# Substitutions in a minibinder against phosphinothricin N-acetyltransferase

The binder covers a surface of phosphinothricin N-acetyltransferase where the side of a helix meets neighbouring strands and loops. This surface mixes nonpolar side chains with acidic groups and exposed backbone. The binder is a helical protein of 78 residues that faces it mainly with helices 3 and 4.

Target sequence: MNSHIRLATFDDLEAIMEIYNHAILHTTAVYTYEPTHIEERRQWLAQKQREGYPVFVYESEGEVLGFATYGPFRSWPAYQYTIEHSIYVSPSARRQGVASQLLSIVIEDAKVSGYQTIVAGIDASNEGSIKLHEKMDFKHMGTLEKVGYKFERWLNLAFYQKQLKS

Starting binder sequence: SLEEIRERLRRALERGPEDLEEIVEAIREYYPGVNPEEVEDLLDFNIRLARAGGEFTDEDIEQMVDRIIRKIERLARQ

Structure prediction before any mutation:
């Protein structure tokens, strides 16, 4: 089995876009409606690289099955040690531990990079993601009710937090 | 010097760490106040990550070095 996590390159953009657009069109993982296009994802990756935030891909047998990143929780300077992450997994890769491994490497990168805390905003109906974050010792900090609207229904956004340093 | 640190990091990302302790000490001398254990953890993770990936261009390596230096500076400010 030839599976590993590595940093994304611009050659990964098509796969990243396809995974992200599936999340937009078919899930509540992204609170938007319109799929993105390749040039937007190119600019996004370039900006991540310029700002020094990682984009990880999970590759198995030459196929990208998921990606993850993190960035600023808020833009004001006093938030500089707080990050928020995003993880997306291809529907074809369910139940292969891809999300778990991507979350683990995001946590490790953030910890060694000197951040204090990591935040996740998780759709409250996403029981799998919630269980994964609880297993990784994230704590539920609160749920914002009816802050999203998609698929003709209101969405509740649950915030989870993990301290990276004592 | 900063240029010496960058060259050592470049070599470690390309070939693996032969003298990780020497790199950590050079960093400690240039960035007083960093915790050497935190620097070692940072370097170990980033070297493992680079060696797990595919082939990187010289430009990719320089970006990785820039990222590591930025992270060391973050550690030093704490």
């Amino acid at each position: 089995m030839n599976s590993h996590i590595r940093l994304a390159t611009f050659d990964d953009l098509e796969a990243i876009m396809e995974i992200y657009n599936h999340a937009i069109l078919h899930t509540t993982a992204v609170y938007t409606y319109e799929p993105t296009h390749i040039e937007e994802r190119r600019q996004w990756l370039a900006q991540k690289q310029r700002e020094g935030y990682p984009v990880f891909v999970y590759e198995s047998e030459g196929e990208v099955l998921g990606f993850a990143t993190y960035g600023p929780f808020r833009s004001w300077p006093a938030y500089q040690y707080t990050i928020e992450h995003s993880i997306y997994v291809s529907p074809s890769a369910r139940r292969q531990g891809v999300a778990s491994q991507l979350l683990s490497i995001v946590i490790e990168d953030a910890k060694v990079s000197g951040y204090q805390t990591i935040v996740a905003g998780i759709d409250a109906s996403n029981e799998g993601s919630i269980k994964l974050h609880e297993k990784m010792d994230f704590k539920h900090m609160g749920t914002l009710e009816k802050v999203g609207y998609k698929f003709e229904r209101w969405l509740n956004l649950a915030f989870y937090q993990k301290q990276l340093k004592s | 010097s900063l240029e010496e640190i960058r060259e050592r990091l470049r070599r470690a990302l390309e070939r693996g760490p032969e003298d990780l302790e020497e790199i950590v000490e050079a960093i400690r001398e240039y960035y007083p106040g960093v915790n050497p254990e935190e620097v070692e953890d940072l370097l170990d993770f980033n070297i493992r990550l680079a060696r797990a990936g595919g082939e990187f261009t010289d430009e990719d390596i320089e970006q990785m070095v820039d990222r590591i230096i930025r992270k060391i500076e973050r550690l030093a400010r704490q």

All structures and outcomes here are computed rather than measured, so real binding may differ. Each step modifies the parent sequence, meaning the best design up to that point, and is compared with it.

## 1. F45→L + R70→M

Here F45→L + R70→M keeps predicted binding about steady. In binder helix 3, F45 lies against target I105, E108, D109 and V112, and the smaller leucine retains all but I105. In helix 4, methionine trades the hydrogen bond from R70 to the backbone of target E51 for packing against E51 and G52.

Elsewhere, binder D41 gains contact with target V112, while binder R67 loses its salt bridge to target D109 and binder K71 its hydrogen bond to target S113. Gains and losses may offset each other, and neither substitution is kept.

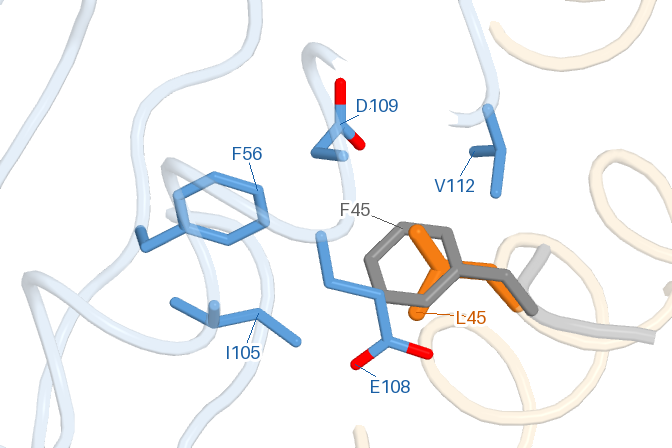
F45→L near target F56, I105, E108, D109 and V112, with the old side chain in gray, the new one in orange and target residues in blue. In every panel, a dashed line is a polar contact in that particular model; the text goes by what most predictions agree on, which may be fewer bonds.

## 2. L42→A

The modelled interaction of the L42→A variant loses strength against the parent sequence. Both side chains touch target V112 from helix 3, so the contacts alone do not explain the loss. Alanine plausibly covers less of the nonpolar valine than leucine does. L42 stays.

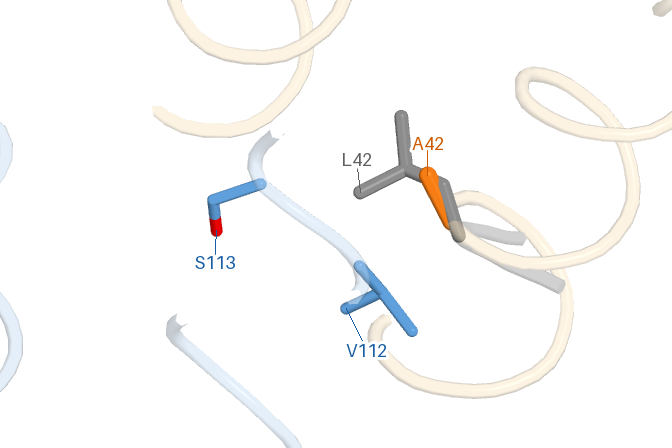
L42→A beside target V112 and S113.

## 3. L75→Y + Q78→S

The predicted effect of L75→Y + Q78→S on binding is unfavorable. Near the end of helix 4, L75 only grazes target V112, S113 and G114, whereas tyrosine hydrogen-bonds to the V112 backbone. The binder's terminal Q78 rests on target Y81 and hydrogen-bonds to K165 and the G114 backbone, but the shorter serine scarcely reaches Y81.

Binder R74 also loses its bond to the target S113 backbone and its contact with G114, and binder R67 shifts its packing from target G52 to P54. A looser hold at the binder's C-terminal end may explain the result, although neither substitution can be blamed alone. The pair is discarded.

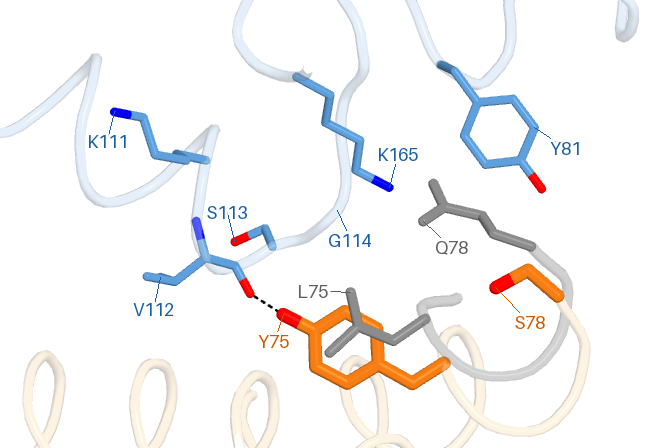
L75→Y + Q78→S with target Y81, V112, S113, G114 and K165.

## 4. D41→W + R74→V

The D41→W + R74→V variant is predicted to be a far weaker binder than the parent sequence. In the parent, D41 in helix 3 only brushes target V112. R74 in helix 4 lies against target Y81, G114 and Y115 and hydrogen-bonds to Y115 and the S113 backbone.

The variant cannot be placed reliably on the target, so its contacts are unknown. The bulk of tryptophan, the short branched valine or both could be responsible, and neither is retained.

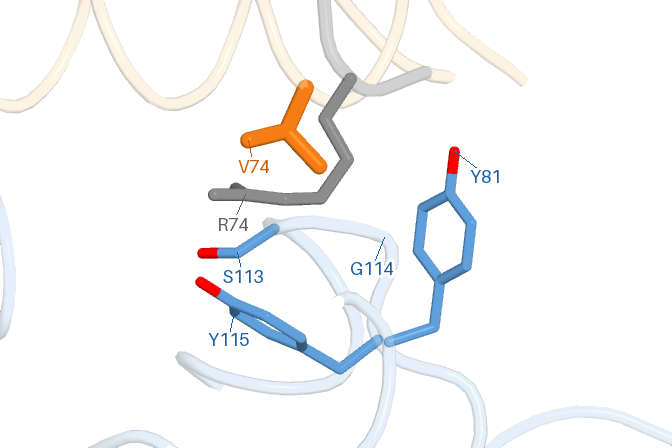
R74→V with target Y81, S113, G114 and Y115.

## 5. Q78→I

Introducing Q78→I leaves the expected affinity about the same. Isoleucine cannot form the glutamine's side-chain hydrogen bonds, and the contacts with target Y81, G114 and K165 lapse, as does the salt bridge from binder R67 to target D109. The terminal contacts therefore appear dispensable, perhaps because a chain end is mobile and well solvated. The parent sequence is unchanged.

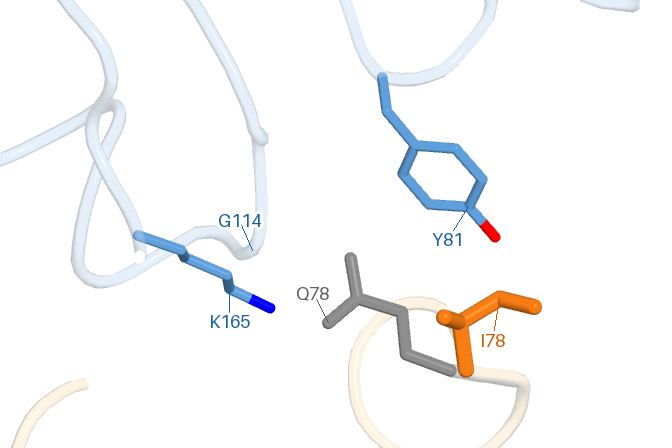
Q78→I near target Y81, G114 and K165.

## 6. Q63→W + R70→M

Here Q63→W + R70→M raises predicted binding. In helix 4, Q63 hardly meets target Q49, whereas tryptophan lies against L7 and Q49 and hydrogen-bonds to the Q49 backbone. M70 gives up the arginine's bond to the target E51 backbone and settles on G52. In addition, binder F56 meets target T9, and binder R67 gains contact with target P54 and a bond to the G52 backbone. Binder R74 loses its bond to the target S113 backbone.

A broad indole ring and a flexible methionine may bury more surface, especially where glycine leaves the target backbone accessible, but their contributions are not separated. Both enter the parent sequence.

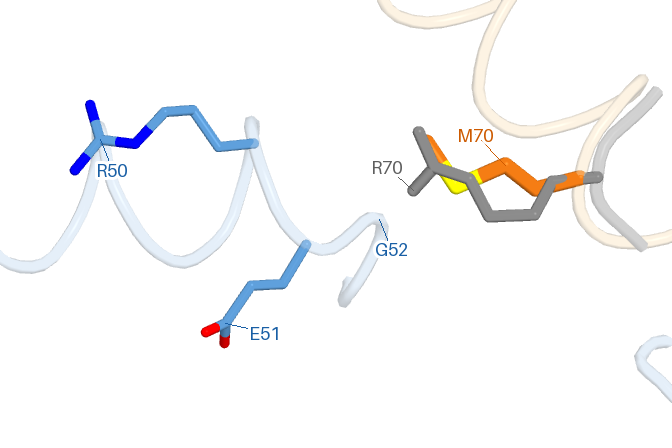
R70→M beside target R50, E51 and G52.

## 7. Y30→R

The computed interaction of the Y30→R variant keeps roughly the strength of the parent sequence. Position 30 is in binder helix 2, where neither side chain makes lasting contact with the target. A new contact between binder Q78 and target G114 brings no evident benefit, and Y30 stays.

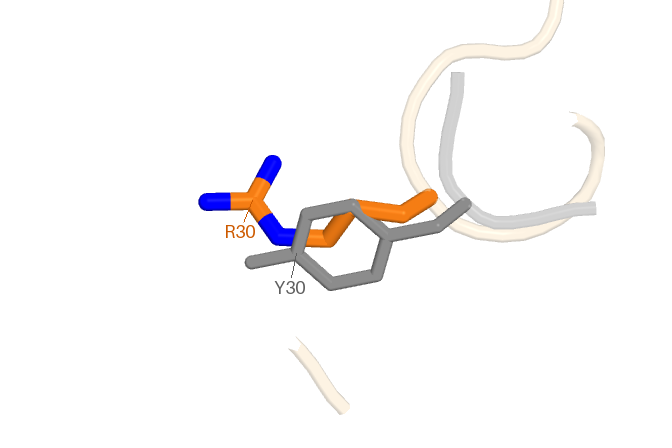
Y30→R, with no target residue close enough to be drawn.

## 8. R48→Y + M70→Y

For R48→Y + M70→Y, the predicted effect on binding is strongly unfavorable. The salt bridge from R48 in helix 3 to target E108 disappears, along with the packing of M70 on target G52, and neither tyrosine finds a steady partner. Binder W63 and M64 both lose contact with target L7, although binder Q78 gains contact with target G114.

The losses at L7 suggest a disturbance that spreads beyond the substituted sites. Either substitution could cause it, and both are dropped.

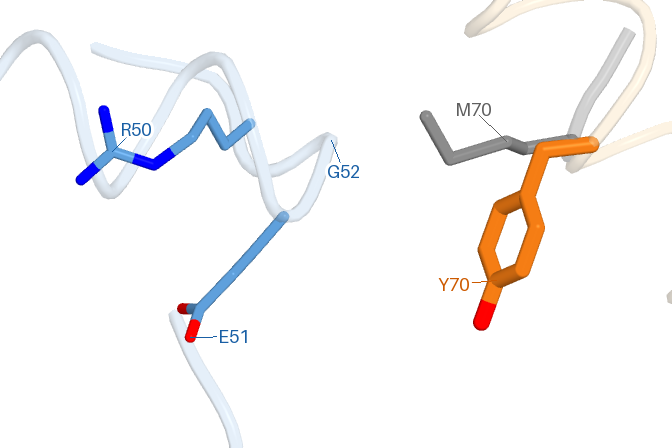
M70→Y in the binder, near target R50, E51 and G52.

## 9. L42→M

The L42→M variant is much like the parent sequence in predicted binding. Methionine rests on target V112 as leucine does, which suggests that either supplies the nonpolar bulk that alanine lacks.

Binder M70 gains contact with target E51, and binder R74 exchanges a bond to the backbone of target Q80 for one to that of S113. The salt bridge from binder R48 to target E108 is lost without a clear net cost. The substitution is not adopted.

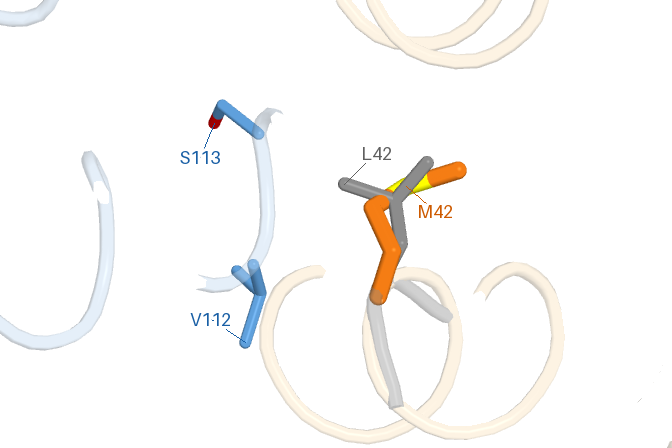
L42→M beside target V112 and S113.

## 10. F45→R

Introducing F45→R sharply lowers the expected affinity. The phenyl ring spans I105, E108, D109 and V112 on the target helix, while the arginine variant has no dependable modelled arrangement. The acidic residues might seem to invite a positive charge, but the ring probably uses the carbon portions of their side chains together with the adjacent isoleucine and valine. Burying a charge there would be costly. F45 stays.

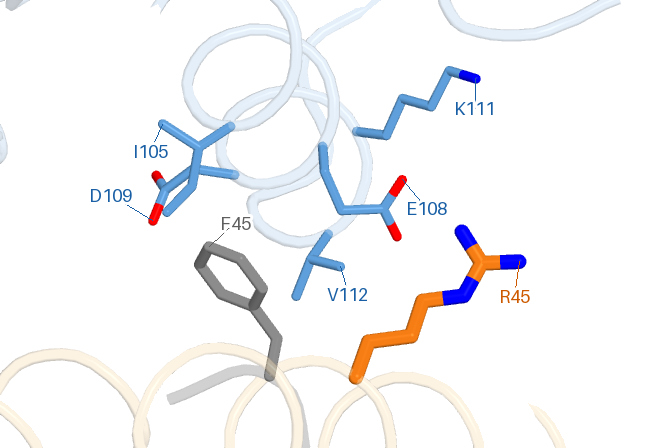
F45→R with target I105, E108, D109, K111 and V112.

## 11. K71→Q

Here K71→Q raises predicted binding. In the parent sequence, K71 in helix 4 lies against target S113 and hydrogen-bonds to Y115. Glutamine keeps the packing and bonds to S113 instead. Nearby, binder R74 regains its bond to the target S113 backbone and releases the Q80 backbone.

The same R74 exchange brings no net gain in step 9, so the benefit more likely comes from the glutamine itself. A neutral amide can pair with serine at a lower cost of shedding water than charged lysine. K71→Q joins the parent sequence.

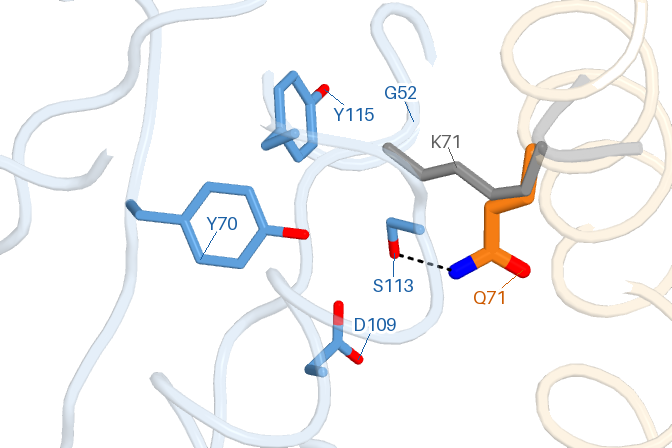
K71→Q among target G52, Y70, D109, S113 and Y115.

## 12. F45→L + D60→E

The modelled interaction of the F45→L + D60→E variant is about as strong as that of the parent sequence. Leucine again keeps target E108, D109 and V112 but misses I105, which binder L49 now reaches. In helix 4, the longer glutamate rests on target T9, which aspartate only skims. Together with step 1, this suggests that position 45 tolerates a smaller side chain if it remains nonpolar. Neither substitution is carried forward.

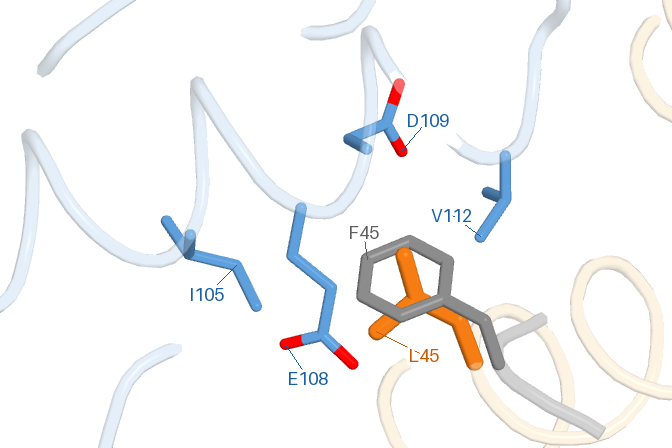
F45→L with target I105, E108, D109 and V112.

## 13. D60→E

Evaluated alone, D60→E is predicted to be neutral for binding. Its extra methylene again turns a marginal approach to target T9 into steady contact, apparently too small a gain to matter. This makes it unlikely that the glutamate masks a substantial penalty from leucine in step 12. D60 stays.

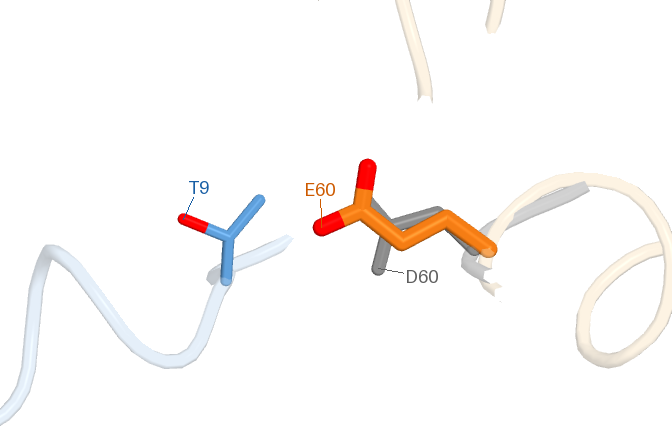
D60→E beside target T9.

## 14. E14→A + D60→E

The E14→A + D60→E variant is expected to bind about as well as the parent sequence. Position 14 in helix 1 has no persistent target contact as either glutamate or alanine, and E60 meets target T9 as before. Removing this charge outside the interface adds nothing evident, and the parent sequence stands.

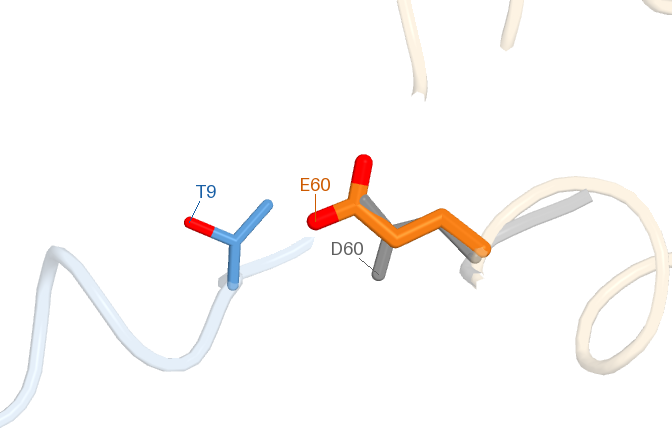
D60→E with target T9.

## 15. W63→T + R74→T

Introducing W63→T + R74→T roughly preserves the predicted affinity. T63 retains contact with target Q49 but not L7. T74 still touches target Y81 but loses the packing on Y115 and the hydrogen bonds to Y115 and the S113 backbone. Binder Q71 also ceases to pack against target S113.

The contacts do not explain why these losses cost so little. Neither large side chain appears essential in this background, which cautions against attributing step 4 simply to the loss of arginine, or step 6 to tryptophan alone. The pair is not kept.

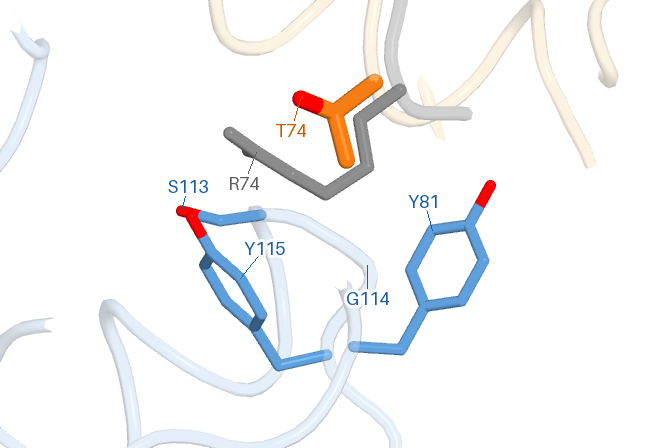
R74→T with target Y81, S113, G114 and Y115.

## 16. R67→D

Here R67→D greatly lowers predicted binding. From helix 4, R67 lies along target G52 and P54, hydrogen-bonds to the G52 backbone and forms a salt bridge with D109, linking a target loop to a target helix. No trustworthy placement emerges for the variant. Aspartate is probably too short to span this gap, and its negative charge may repel target D109. R67 stays.

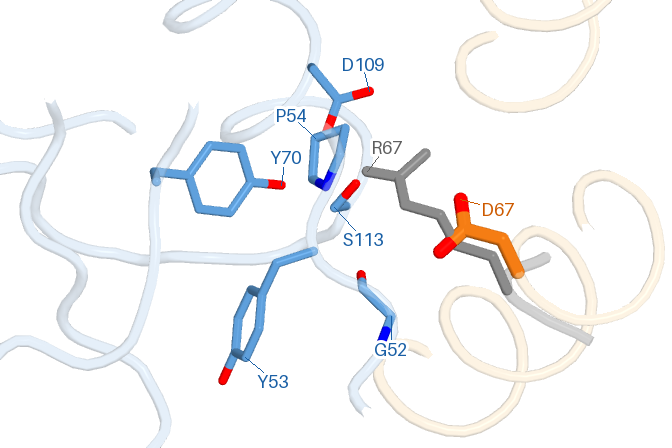
R67→D among target G52, Y53, P54, Y70, D109 and S113.

## 17. R67→V

The computed interaction of the R67→V variant loses strength against the parent sequence. Valine still touches target G52 but lacks the backbone hydrogen bond, the P54 contact and the D109 salt bridge. Binder M70 also loses contact with target G52. The penalty is milder than with aspartate, consistent with valine removing the arginine's interactions without adding repulsion. The substitution is rejected.

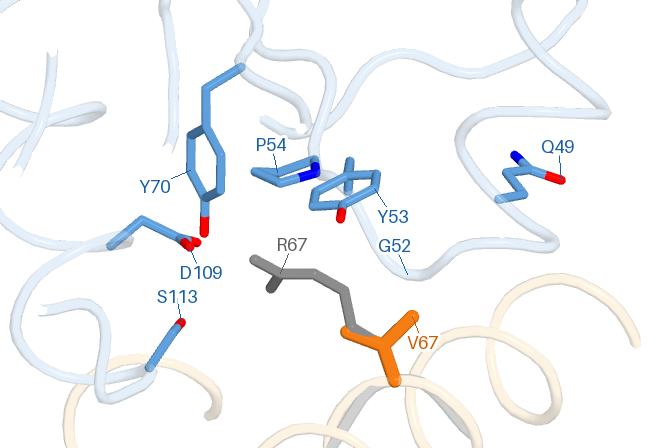
R67→V near target Q49, G52, Y53, P54 and D109.

## 18. L42→M

In the parent sequence that now carries Q71, the predicted effect of L42→M on binding is again neutral. Methionine maintains the contact with target V112, while binder R67 loses its bond to the target G52 backbone with no apparent penalty. Leucine and methionine seem interchangeable here, and L42 is retained.

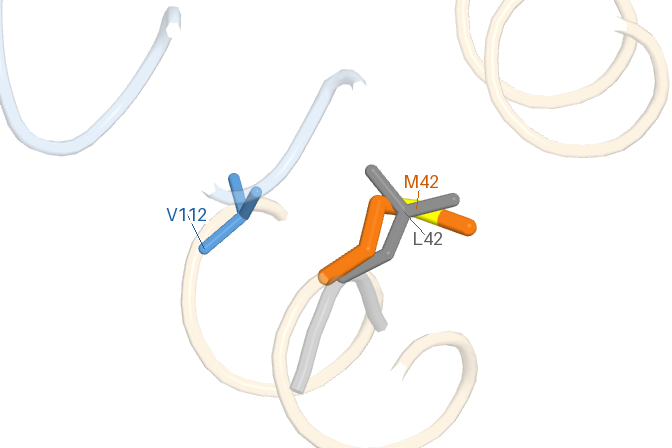
L42→M beside target V112.

## Final design and target preferences

The best design carries Q63→W + R70→M + K71→Q, all in helix 4. It is predicted to bind far better than the starting design, and its interface is modelled with confidence.

Final binder sequence: SLEEIRERLRRALERGPEDLEEIVEAIREYYPGVNPEEVEDLLDFNIRLARAGGEFTDEDIEWMVDRIIMQIERLARQ

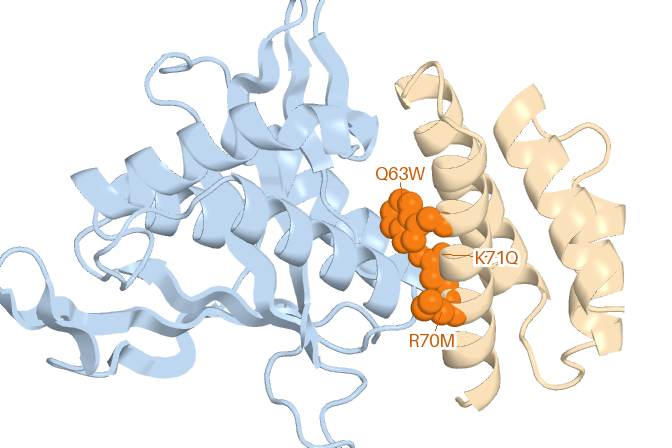
The final complex, with the target in pale blue, the binder in pale orange and the side chains that differ from the start as orange spheres.

On binder helix 3, the predictions favor nonpolar side chains facing the target helix around V112: leucine or methionine at position 42, and phenylalanine or leucine at position 45. On helix 4, they favor arginine at position 67, which reaches both the target G52 loop and D109, and glutamine over lysine at position 71, beside target S113. Tryptophan at 63 and methionine at 70 are favored as a pair, covering target L7, Q49 and G52.

Other binder contacts appear more forgiving, since isoleucine at 78, glutamate at 60 and paired threonines at 63 and 74 leave predicted binding about level. The predictions argue against alanine at 42, arginine at 45, and valine or especially aspartate at 67. They also disfavor L75→Y + Q78→S and, more strongly, D41→W + R74→V and R48→Y + M70→Y, although these warnings apply to the pairs rather than to any single member.